How do you grip a surface that is both greasy and highly charged? That is the problem posed by this site on RlpA, a bacterial endolytic peptidoglycan transglycosylase. Leucine, valine and proline sit among arginines, a lysine and a pair of acids, many of them on loops. A binder has to cover the hydrocarbon while leaving each charge with a partner or access to water.

The target sequence is: MRLILLTLLSLTLTACSTFGPGSSDEGLASYYGSRHHGKKTASGEPFNQYALTAAHRTLPFGSKVRVTNLRNNKSVVVRINDRGPHVRKRIIDLSFQAAKDLDMLHDGVAPVRLQPLN

The starting binder is a 116-residue nanobody: QVQLQESGGGLVQAGGSLRLSCVASGRTFNIAMMVWFRQAPGKERKFVAAIRGSNGFYAESVKGRFTISRDNAKNTVHLQMNSLKPEDTAVYYCHSVEKKSKKDYWGKGTQVTVSS

Folding the sequences together gives this model.
Amino acid sequence: MRLILLTLLSLTLTACSTFGPGSSDEGLASYYGSRHHGKKTASGEPFNQYALTAAHRTLPFGSKVRVTNLRNNKSVVVRINDRGPHVRKRIIDLSFQAAKDLDMLHDGVAPVRLQPLN
Amino acid sequence: QVQLQESGGGLVQAGGSLRLSCVASGRTFNIAMMVWFRQAPGKERKFVAAIRGSNGFYAESVKGRFTISRDNAKNTVHLQMNSLKPEDTAVYYCHSVEKKSKKDYWGKGTQVTVSS
């Protein structure tokens, strides 16, 4: 009986991971400058610009998120380990390595879609 | 050093069309991307569309209905909005981001109202 209740709860959590069209899961990404390397993130982990990590305002630390660059359809999976960006024109700040893998270093920003992975 | 001015907003019936324009002036050669955002009352600004060179990119909610384009001779970006829905009602903002420095600029916005 209690096992059925836990199963229903996990199904609702899975449904909540899907972003709809026009939600905050679409927007502009930027990336950290090299001067941030080694500095403490909001999770307490030192920022490593060569790791596949990102800052997000609300997603839990440790969350895995697929980031798709809408310009070129390249994707990368990042782990959330920091908070921000606090300006609403950006929805995610990527590590240098994640931005390089998305081919967005030259522009400095990219239009992206975020998809949490569960 | 970049100024952005939107125009073309207004009131339109559902299913109708509008064309927004954004004129950029100043030092525009360093712009990486021109972007449209929109903000409904009481909501956050949300991404609508972006253009880099001649290639447009769209939020899923507007894909197939909206088209972004650029007239480089006039430093103007257009947003053609077709099959408008009441949920498209918002202030539409033009936004630009400089390469490398990531400095950004905003227009003052233009109101779009879609009545049912």
């Amino acid at each position: 009986m209690r096992l059925i209740l836990l199963t229903l709860l996990s199904l609702t959590l899975t449904a909540c991971s899907t972003f709809g069209p026009g939600s905050s899961d679409e927007g502009l990404a930027s990336y950290y400058g090299s001067r941030h390397h080694g500095k403490k993130t909001a999770s307490g982990e030192p920022f490593n610009q060569y790791a596949l990590t990102a800052a997000h305002r609300t997603l839990p630390f440790g969350s895995k998120v697929r980031v798709t660059n809408l310009r070129n359809n390249k994707s990368v999976v990042v782990r959330i380990n920091d908070r921000g960006p606090h300006v609403r024109k950006r929805i995610i700040d990527l590590s240098f390595q994640a931005a390089k893998d998305l081919d967005m270093l030259h522009d400095g920003v990219a239009p992206v879609r975020l998809q949490p992975l569960n | 050093q970049v100024q952005l001015q939107e125009s073309g907003g207004g009131l339109v019936q559902a299913g109708g069309s509008l064309r927004l324009s954004c004129v950029a002036s100043g030092r525009t050669f360093n712009i990486a991307m021109m972007v449209w955002f929109r903000q409904a009352p009481g909501k956050e600004r949300k991404f609508v569309a972006a253009i880099r060179g001649s290639n447009g990119f769209y939020a899923e909610s507007v894909k197939g209905r909206f088209t972004i384009s650029r007239d480089n001779a006039k430093n103007t970006v257009h947003l053609q909005m077709n099959s408008l829905k009441p949920e498209d009602t918002a202030v539409y903002y033009c936004h630009s981001v400089e390469k490398k420095s990531k400095k950004d600029y905003w227009g003052k916005g233009t109101q779009v109202t879609v009545s049912s």

Residues are numbered sequentially along each chain, with no antibody numbering scheme. Each round makes one or two swaps in the parent sequence, meaning the best design so far. All structures and binding effects here are computed, and only experiments could confirm them.

## Round 1: Val35Ile and Asp104Glu

With Val35Ile in CDR1 and Asp104Glu in CDR3, predicted affinity is much lower. Each swap adds one carbon and preserves the old contacts: position 35 still rests on target Leu28, and position 104 still forms a salt bridge with target Lys89. Binder Met33 even gains a contact with target Asp107. These contacts don't explain the drop, and neither swap can be singled out.

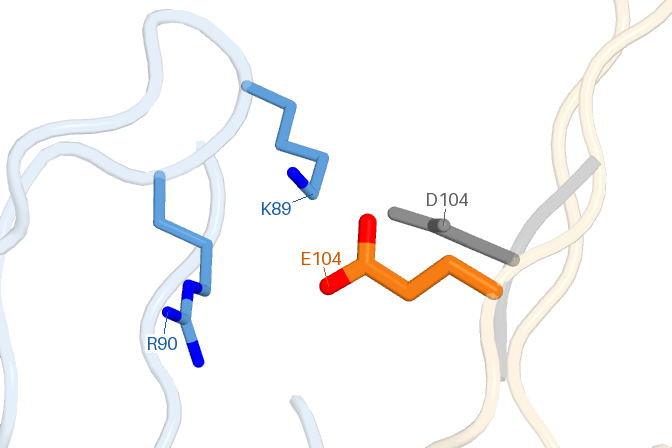
Asp104Glu near target Lys89 and Arg90, with the old side chain in gray, the new one in orange and target residues in blue. Each close-up shows one of several predicted models, with close polar atoms joined by dashes; the text counts only contacts that most of the models share.

## Round 2: Lys102Asn

Lys102Asn, in CDR3, makes a better predicted binder and becomes the parent sequence. The lysine hydrogen-bonds to the backbone of target Tyr31 and lies against target Gly108, whereas the shorter, neutral asparagine has no consistent partner. Losing contacts is no explanation for a gain, so the cause stays open.

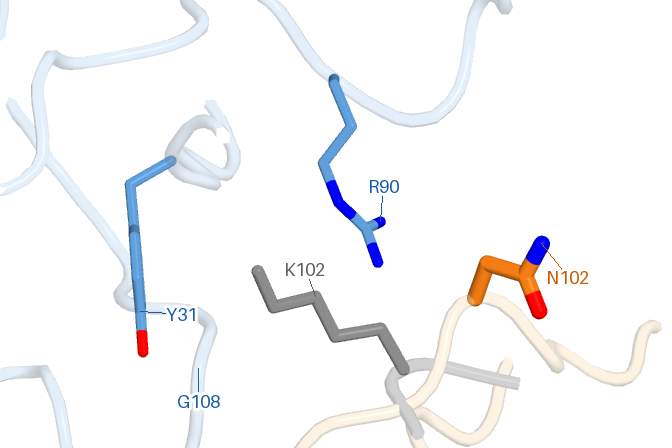
Lys102Asn with target Tyr31, Arg90 and Gly108.

## Round 3: Asp104Glu

On its own, Asp104Glu is far inferior by the score. The parent's aspartate forms salt bridges with target Lys89 and Arg90, while the glutamate variant cannot be placed reliably on the target. Since the charge is unchanged, the likely issue is reach: an extra methylene may put the carboxylate in a less useful spot. This swap could also account for round 1.

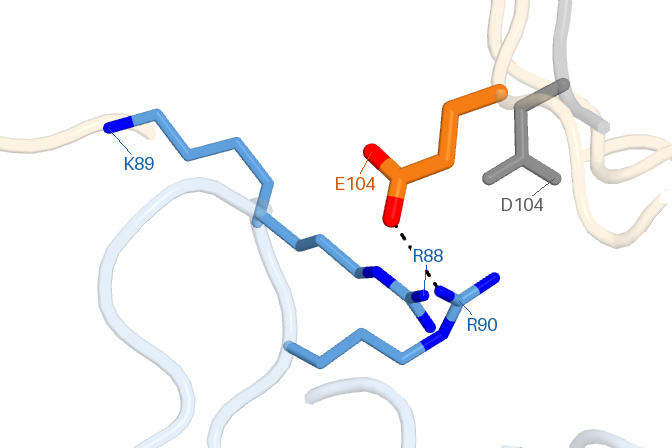
Asp104Glu beside target Arg88, Lys89 and Arg90.

## Round 4: Val35Leu and Val97Ile

Pairing Val35Leu with Val97Ile, in CDR3, leaves predicted affinity far lower. In the parent, binder Val35 meets target Leu28 and binder Val97 meets target Val109. With both enlarged, no convincing complex emerges. These hydrophobic contacts may have little room to spare, though either swap could be responsible.

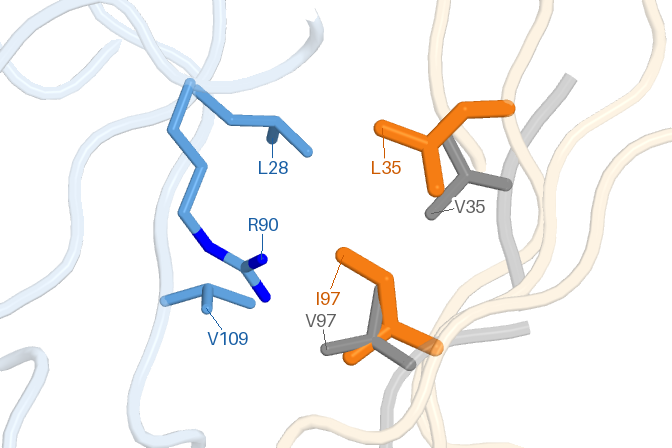
Val97Ile and Val35Leu with target Leu28, Arg90 and Val109.

## Round 5: Ser101Gly

Predicted affinity is higher with Ser101Gly in CDR3, and the swap is kept. The serine has no lasting contact, but the glycine's backbone hydrogen-bonds to target Arg88 and to the backbone of target Asp107. Binder Asn102 also gains a backbone hydrogen bond to target Arg88, and binder Arg45 settles against target Lys89. Glycine allows backbone angles that other residues resist, which probably lets the loop fit more closely.

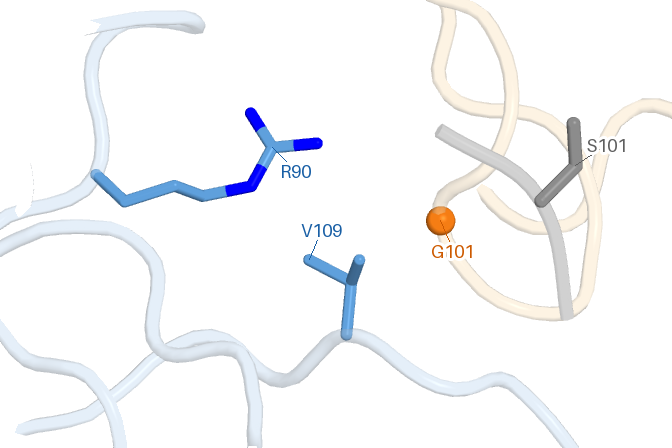
Ser101Gly near target Arg90 and Val109.

## Round 6: Tyr58Phe and Ala59Lys

Two CDR2 swaps, Tyr58Phe and Ala59Lys, leave predicted affinity about the same. With or without its hydroxyl, the ring at 58 only grazes target Glu26, Leu70 and Arg113. Lysine at 59 leans on target Glu26, which alanine merely brushes, but binder Arg52 loses its packing against target Asp107. The parent sequence stays.

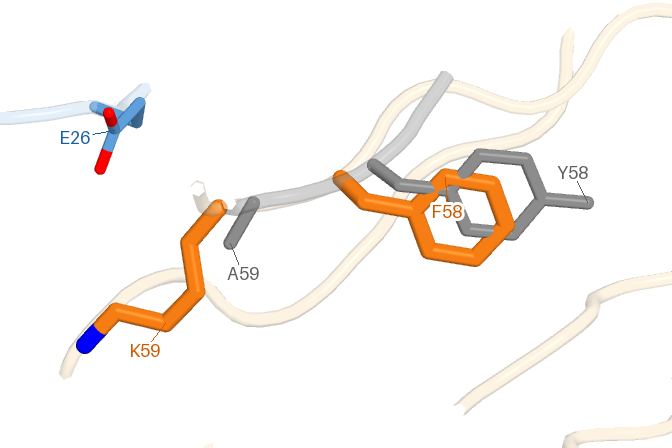
Tyr58Phe and Ala59Lys beside target Glu26.

## Round 7: Asp104Ser

The Asp104Ser variant is a much poorer predicted binder. In the current parent, the aspartate lies against target Arg88 and forms a salt bridge with target Arg90. Serine offers only a hydrogen bond to target Lys89. Other links go too: binder Glu44 with target Arg57, binder Arg45 with target Lys89, and binder Gly101 with target Arg88. Taken with round 3, this suggests that the basic loop needs both the charge and the short length of aspartate.

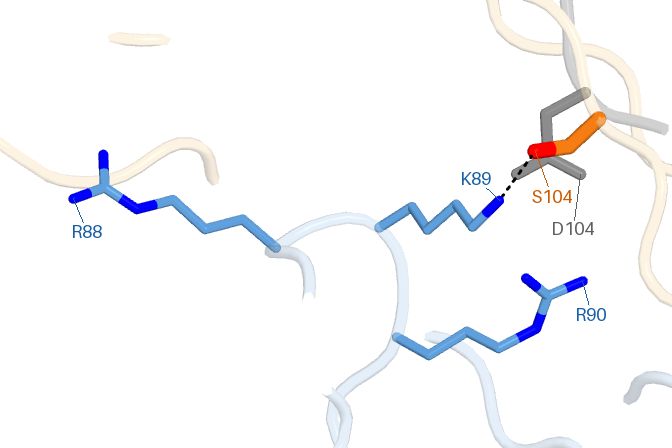
Asp104Ser with target Arg88, Lys89 and Arg90.

## Round 8: Ala59Val and Gly101Ile

Together, Ala59Val and Gly101Ile are greatly inferior by the score. The binder has no dependable placement, so neither the light touch on target Glu26 nor the glycine's bonds to target Arg88 and Asp107 can be followed. Bulky, branched isoleucine plausibly hinders the loop shape that glycine allows, but the valine may contribute too.

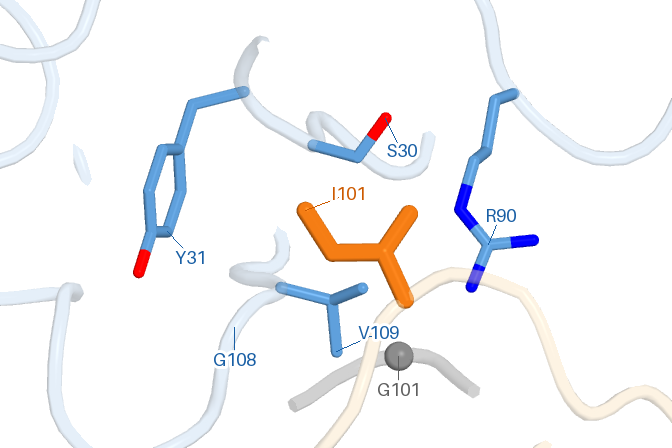
Gly101Ile among target Ser30, Tyr31, Arg90, Gly108 and Val109.

## Round 9: Ala59Tyr

Ala59Tyr sends predicted affinity sharply lower. The alanine only skims target Glu26, yet with tyrosine the modelled complex becomes uncertain. Size alone seems an incomplete reason, because lysine is tolerated in round 6. A flexible, positive chain may adapt to this acidic edge where a rigid ring cannot.

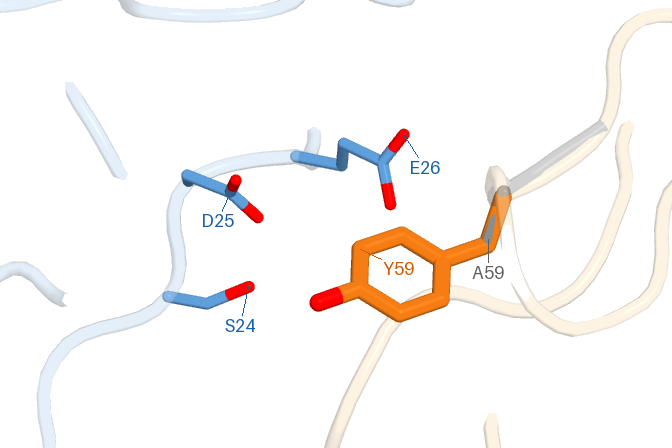
Ala59Tyr laid onto the parent's pose, near target Ser24, Asp25 and Glu26.

## Round 10: Met33Leu and Lys100Gly

Combining Met33Leu in CDR1 with Lys100Gly in CDR3 yields a better predicted binder, and both swaps carry forward. Position 33 shifts its contact from target Pro111 to target Val109. Position 100 keeps its backbone hydrogen bond with target Asp107, which needs no lysine side chain. Binder Gly101 gains a backbone bond to target Arg90, while binder Glu44 loses its salt bridge with target Arg57. A snugger hydrophobic fit or a more pliable loop could explain the gain, and the two can't be separated.

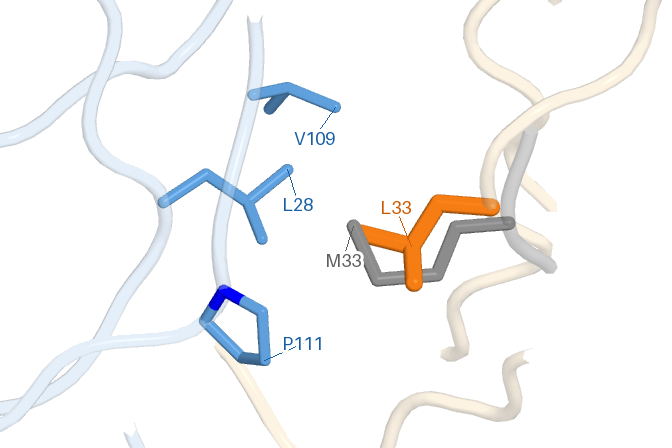
Met33Leu with target Leu28, Val109 and Pro111.

## Round 11: Leu33Ile

With Leu33Ile, predicted affinity is essentially unchanged. Isoleucine rests on target Pro111 where leucine rests on target Val109, apparently an even trade within one hydrophobic patch. Leucine stays in the parent sequence.

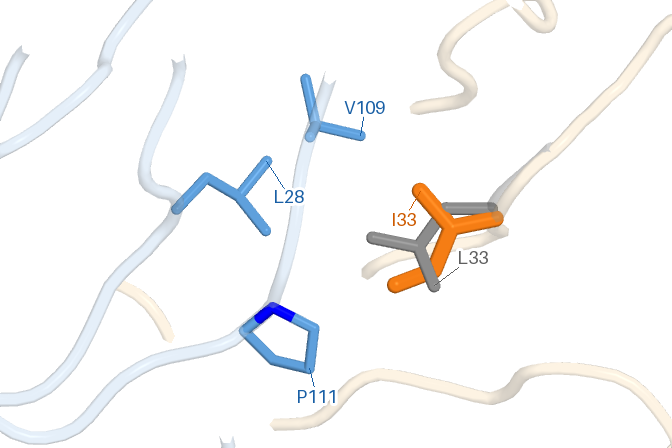
Leu33Ile beside target Leu28, Val109 and Pro111.

## Round 12: Leu33Asn and Lys99Arg

Leu33Asn plus Lys99Arg, in CDR3, gives a far poorer predicted binder. The parent's Leu33 covers target Val109 and its Lys99 lies against target His106, but the variant finds no reliable binding position. A polar amide is an unlikely match for a greasy patch, although the larger arginine could share the blame.

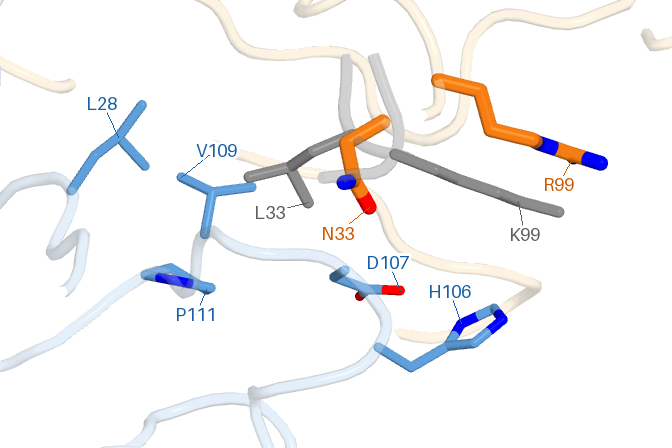
Leu33Asn and Lys99Arg laid onto the parent's pose, with target Leu28, His106, Asp107, Val109 and Pro111.

## Round 13: Asn102Asp

Asn102Asp is about level with the parent by the score and is not kept. The backbone hydrogen bond from position 102 to target Arg88 fades to a slight touch. Binder Glu44 regains its salt bridge with target Arg57, while binder Asp104 loses one with target Arg88. An extra acid near the basic loop seems to reshuffle the pairings without net benefit.

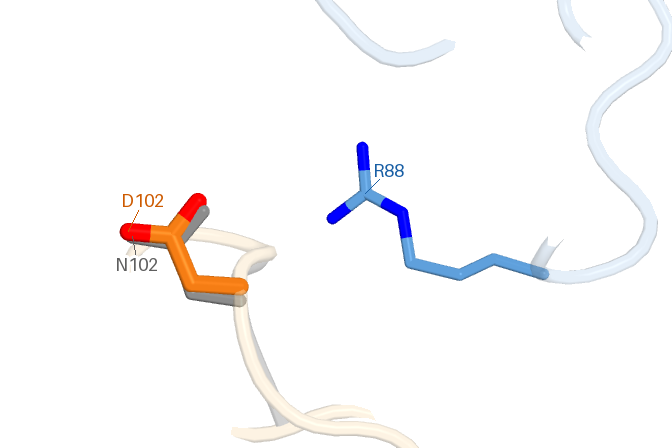
Asn102Asp next to target Arg88.

## Round 14: Ala32Lys and Ala59His

Predicted affinity is much lower when Ala32Lys, in CDR1, joins Ala59His. Binder Ala32 sits against target Asp107 and binder Ala59 near target Glu26, but their replacements yield no trustworthy complex. Lysine may lack room despite the attractive charge, or histidine may repeat the ring problem suspected in round 9.

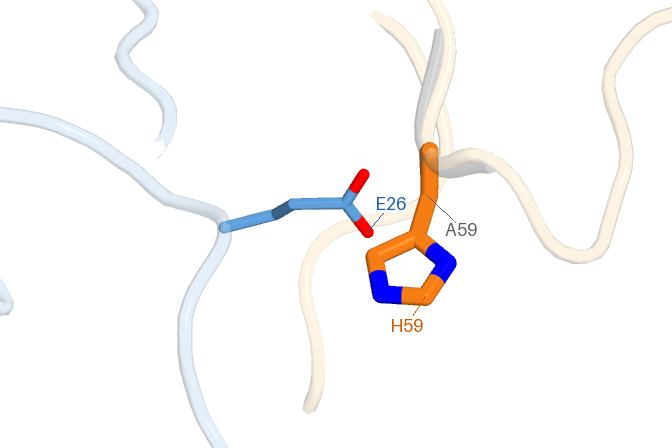
Ala59His laid onto the parent's pose, beside target Glu26.

## Round 15: Val35Tyr

By the score, Val35Tyr is markedly inferior. The modelled binder moves to a different position, with the tyrosine against target Glu45 and hydrogen-bonded to target Asn48. The ring probably cannot fit where valine meets target Leu28, and its new contacts don't make up for the original arrangement.

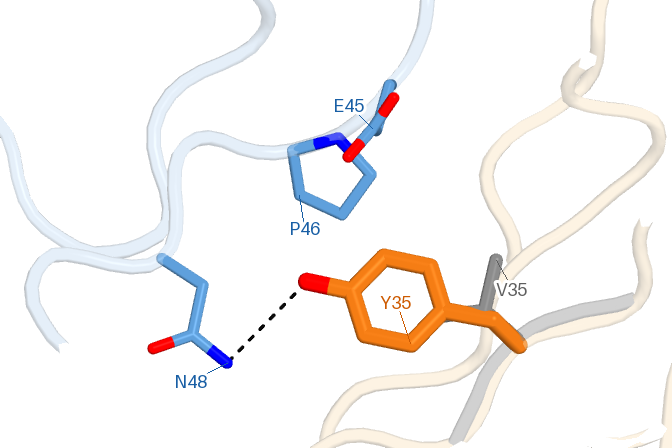
Val35Tyr with the old binder laid onto the new pose, near target Glu45, Pro46 and Asn48.

## Round 16: Asn102Lys

Restoring the starting residue with Asn102Lys makes little difference to predicted affinity, and asparagine stays. The lysine only brushes target Arg88, without the asparagine's backbone hydrogen bond. Neutral, acidic and basic residues now perform alike here, so the gain in round 2 may have depended on the loop as it was before the two glycines arrived.

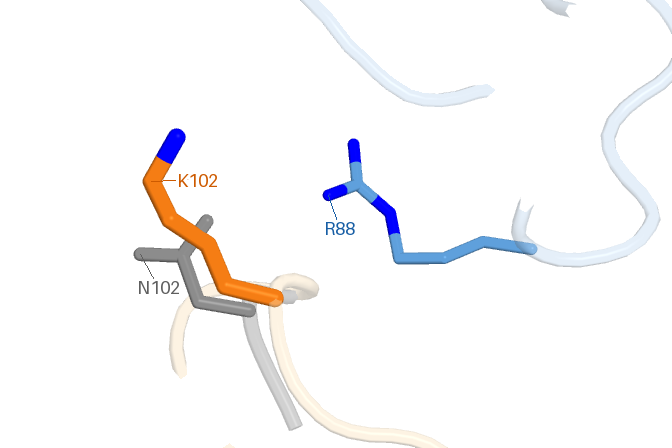
Asn102Lys next to target Arg88.

## Round 17: Gly101Arg and Asp104Gly

The design carrying Gly101Arg and Asp104Gly is a much poorer predicted binder. Position 101 gives up its backbone bonds to target Arg90 and Asp107 for a faint touch on the latter. Position 104 loses its salt bridges with target Arg88 and Arg90. Binder Asn102 picks up a hydrogen bond to target Arg90, which is apparently little compensation. Both swaps remove features that earlier rounds favor, so either could be costly.

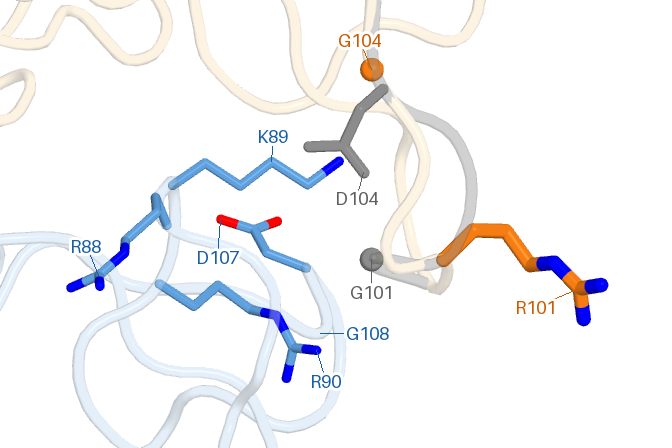
Gly101Arg and Asp104Gly with target Arg88, Lys89, Arg90, Asp107 and Gly108.

## Round 18: Arg52His

After Arg52His in CDR2, predicted affinity holds roughly steady. The arginine forms a salt bridge with target Asp107 but also presses against the like-charged target Arg71. Histidine keeps the packing on that arginine and hydrogen-bonds to the aspartate, while binder Glu60 and Asn102 add contacts with target Arg113 and Arg88, respectively. Less repulsion may offset the lost salt bridge. The parent sequence is retained.

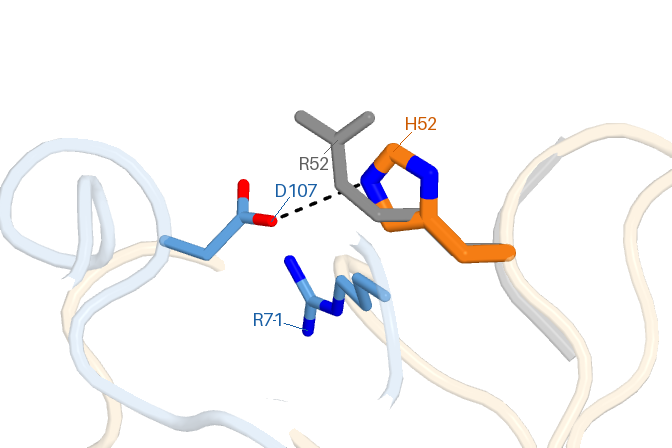
Arg52His with target Arg71 and Asp107.

## The resulting design

The best design is the one from round 10, carrying Met33Leu, Lys100Gly, Ser101Gly and Lys102Asn. Its predicted affinity is far higher than that of the starting nanobody, and its interface is modelled with confidence.

Its sequence is: QVQLQESGGGLVQAGGSLRLSCVASGRTFNIALMVWFRQAPGKERKFVAAIRGSNGFYAESVKGRFTISRDNAKNTVHLQMNSLKPEDTAVYYCHSVEKGGNKDYWGKGTQVTVSS

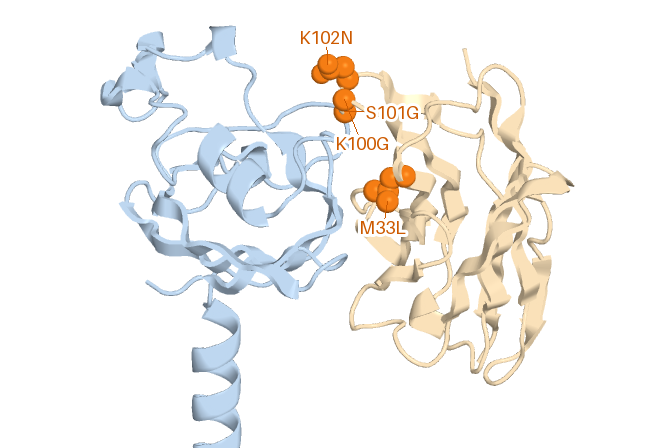
The final complex, with the target in pale blue, the binder in pale orange and side chains that differ from the start as orange spheres.

## What this target wants

The predictions favor compact hydrophobic side chains over target Leu28, Val109 and Pro111: leucine or isoleucine at binder position 33, and valine at 35 and 97. Binder Phe37, Phe47 and Phe57 extend this cover, and binder Glu60 pairs with target Arg113, though none of these four was varied.

At the target's basic loop, Arg88 to Arg90, they favor aspartate at binder position 104, which neither glutamate nor serine can replace. Glycine at 101, accompanied by glycine at 100, presents backbone to target Arg90 and Asp107. Position 102 accepts asparagine, aspartate or lysine in this setting, and position 52 accepts arginine or histidine.

The predictions argue against tyrosine at binder positions 35 and 59, and against changing the length or charge of Asp104. Bulk at 32, 97 or 101 and a polar residue at 33 are also suspect, though they were tried only alongside other swaps.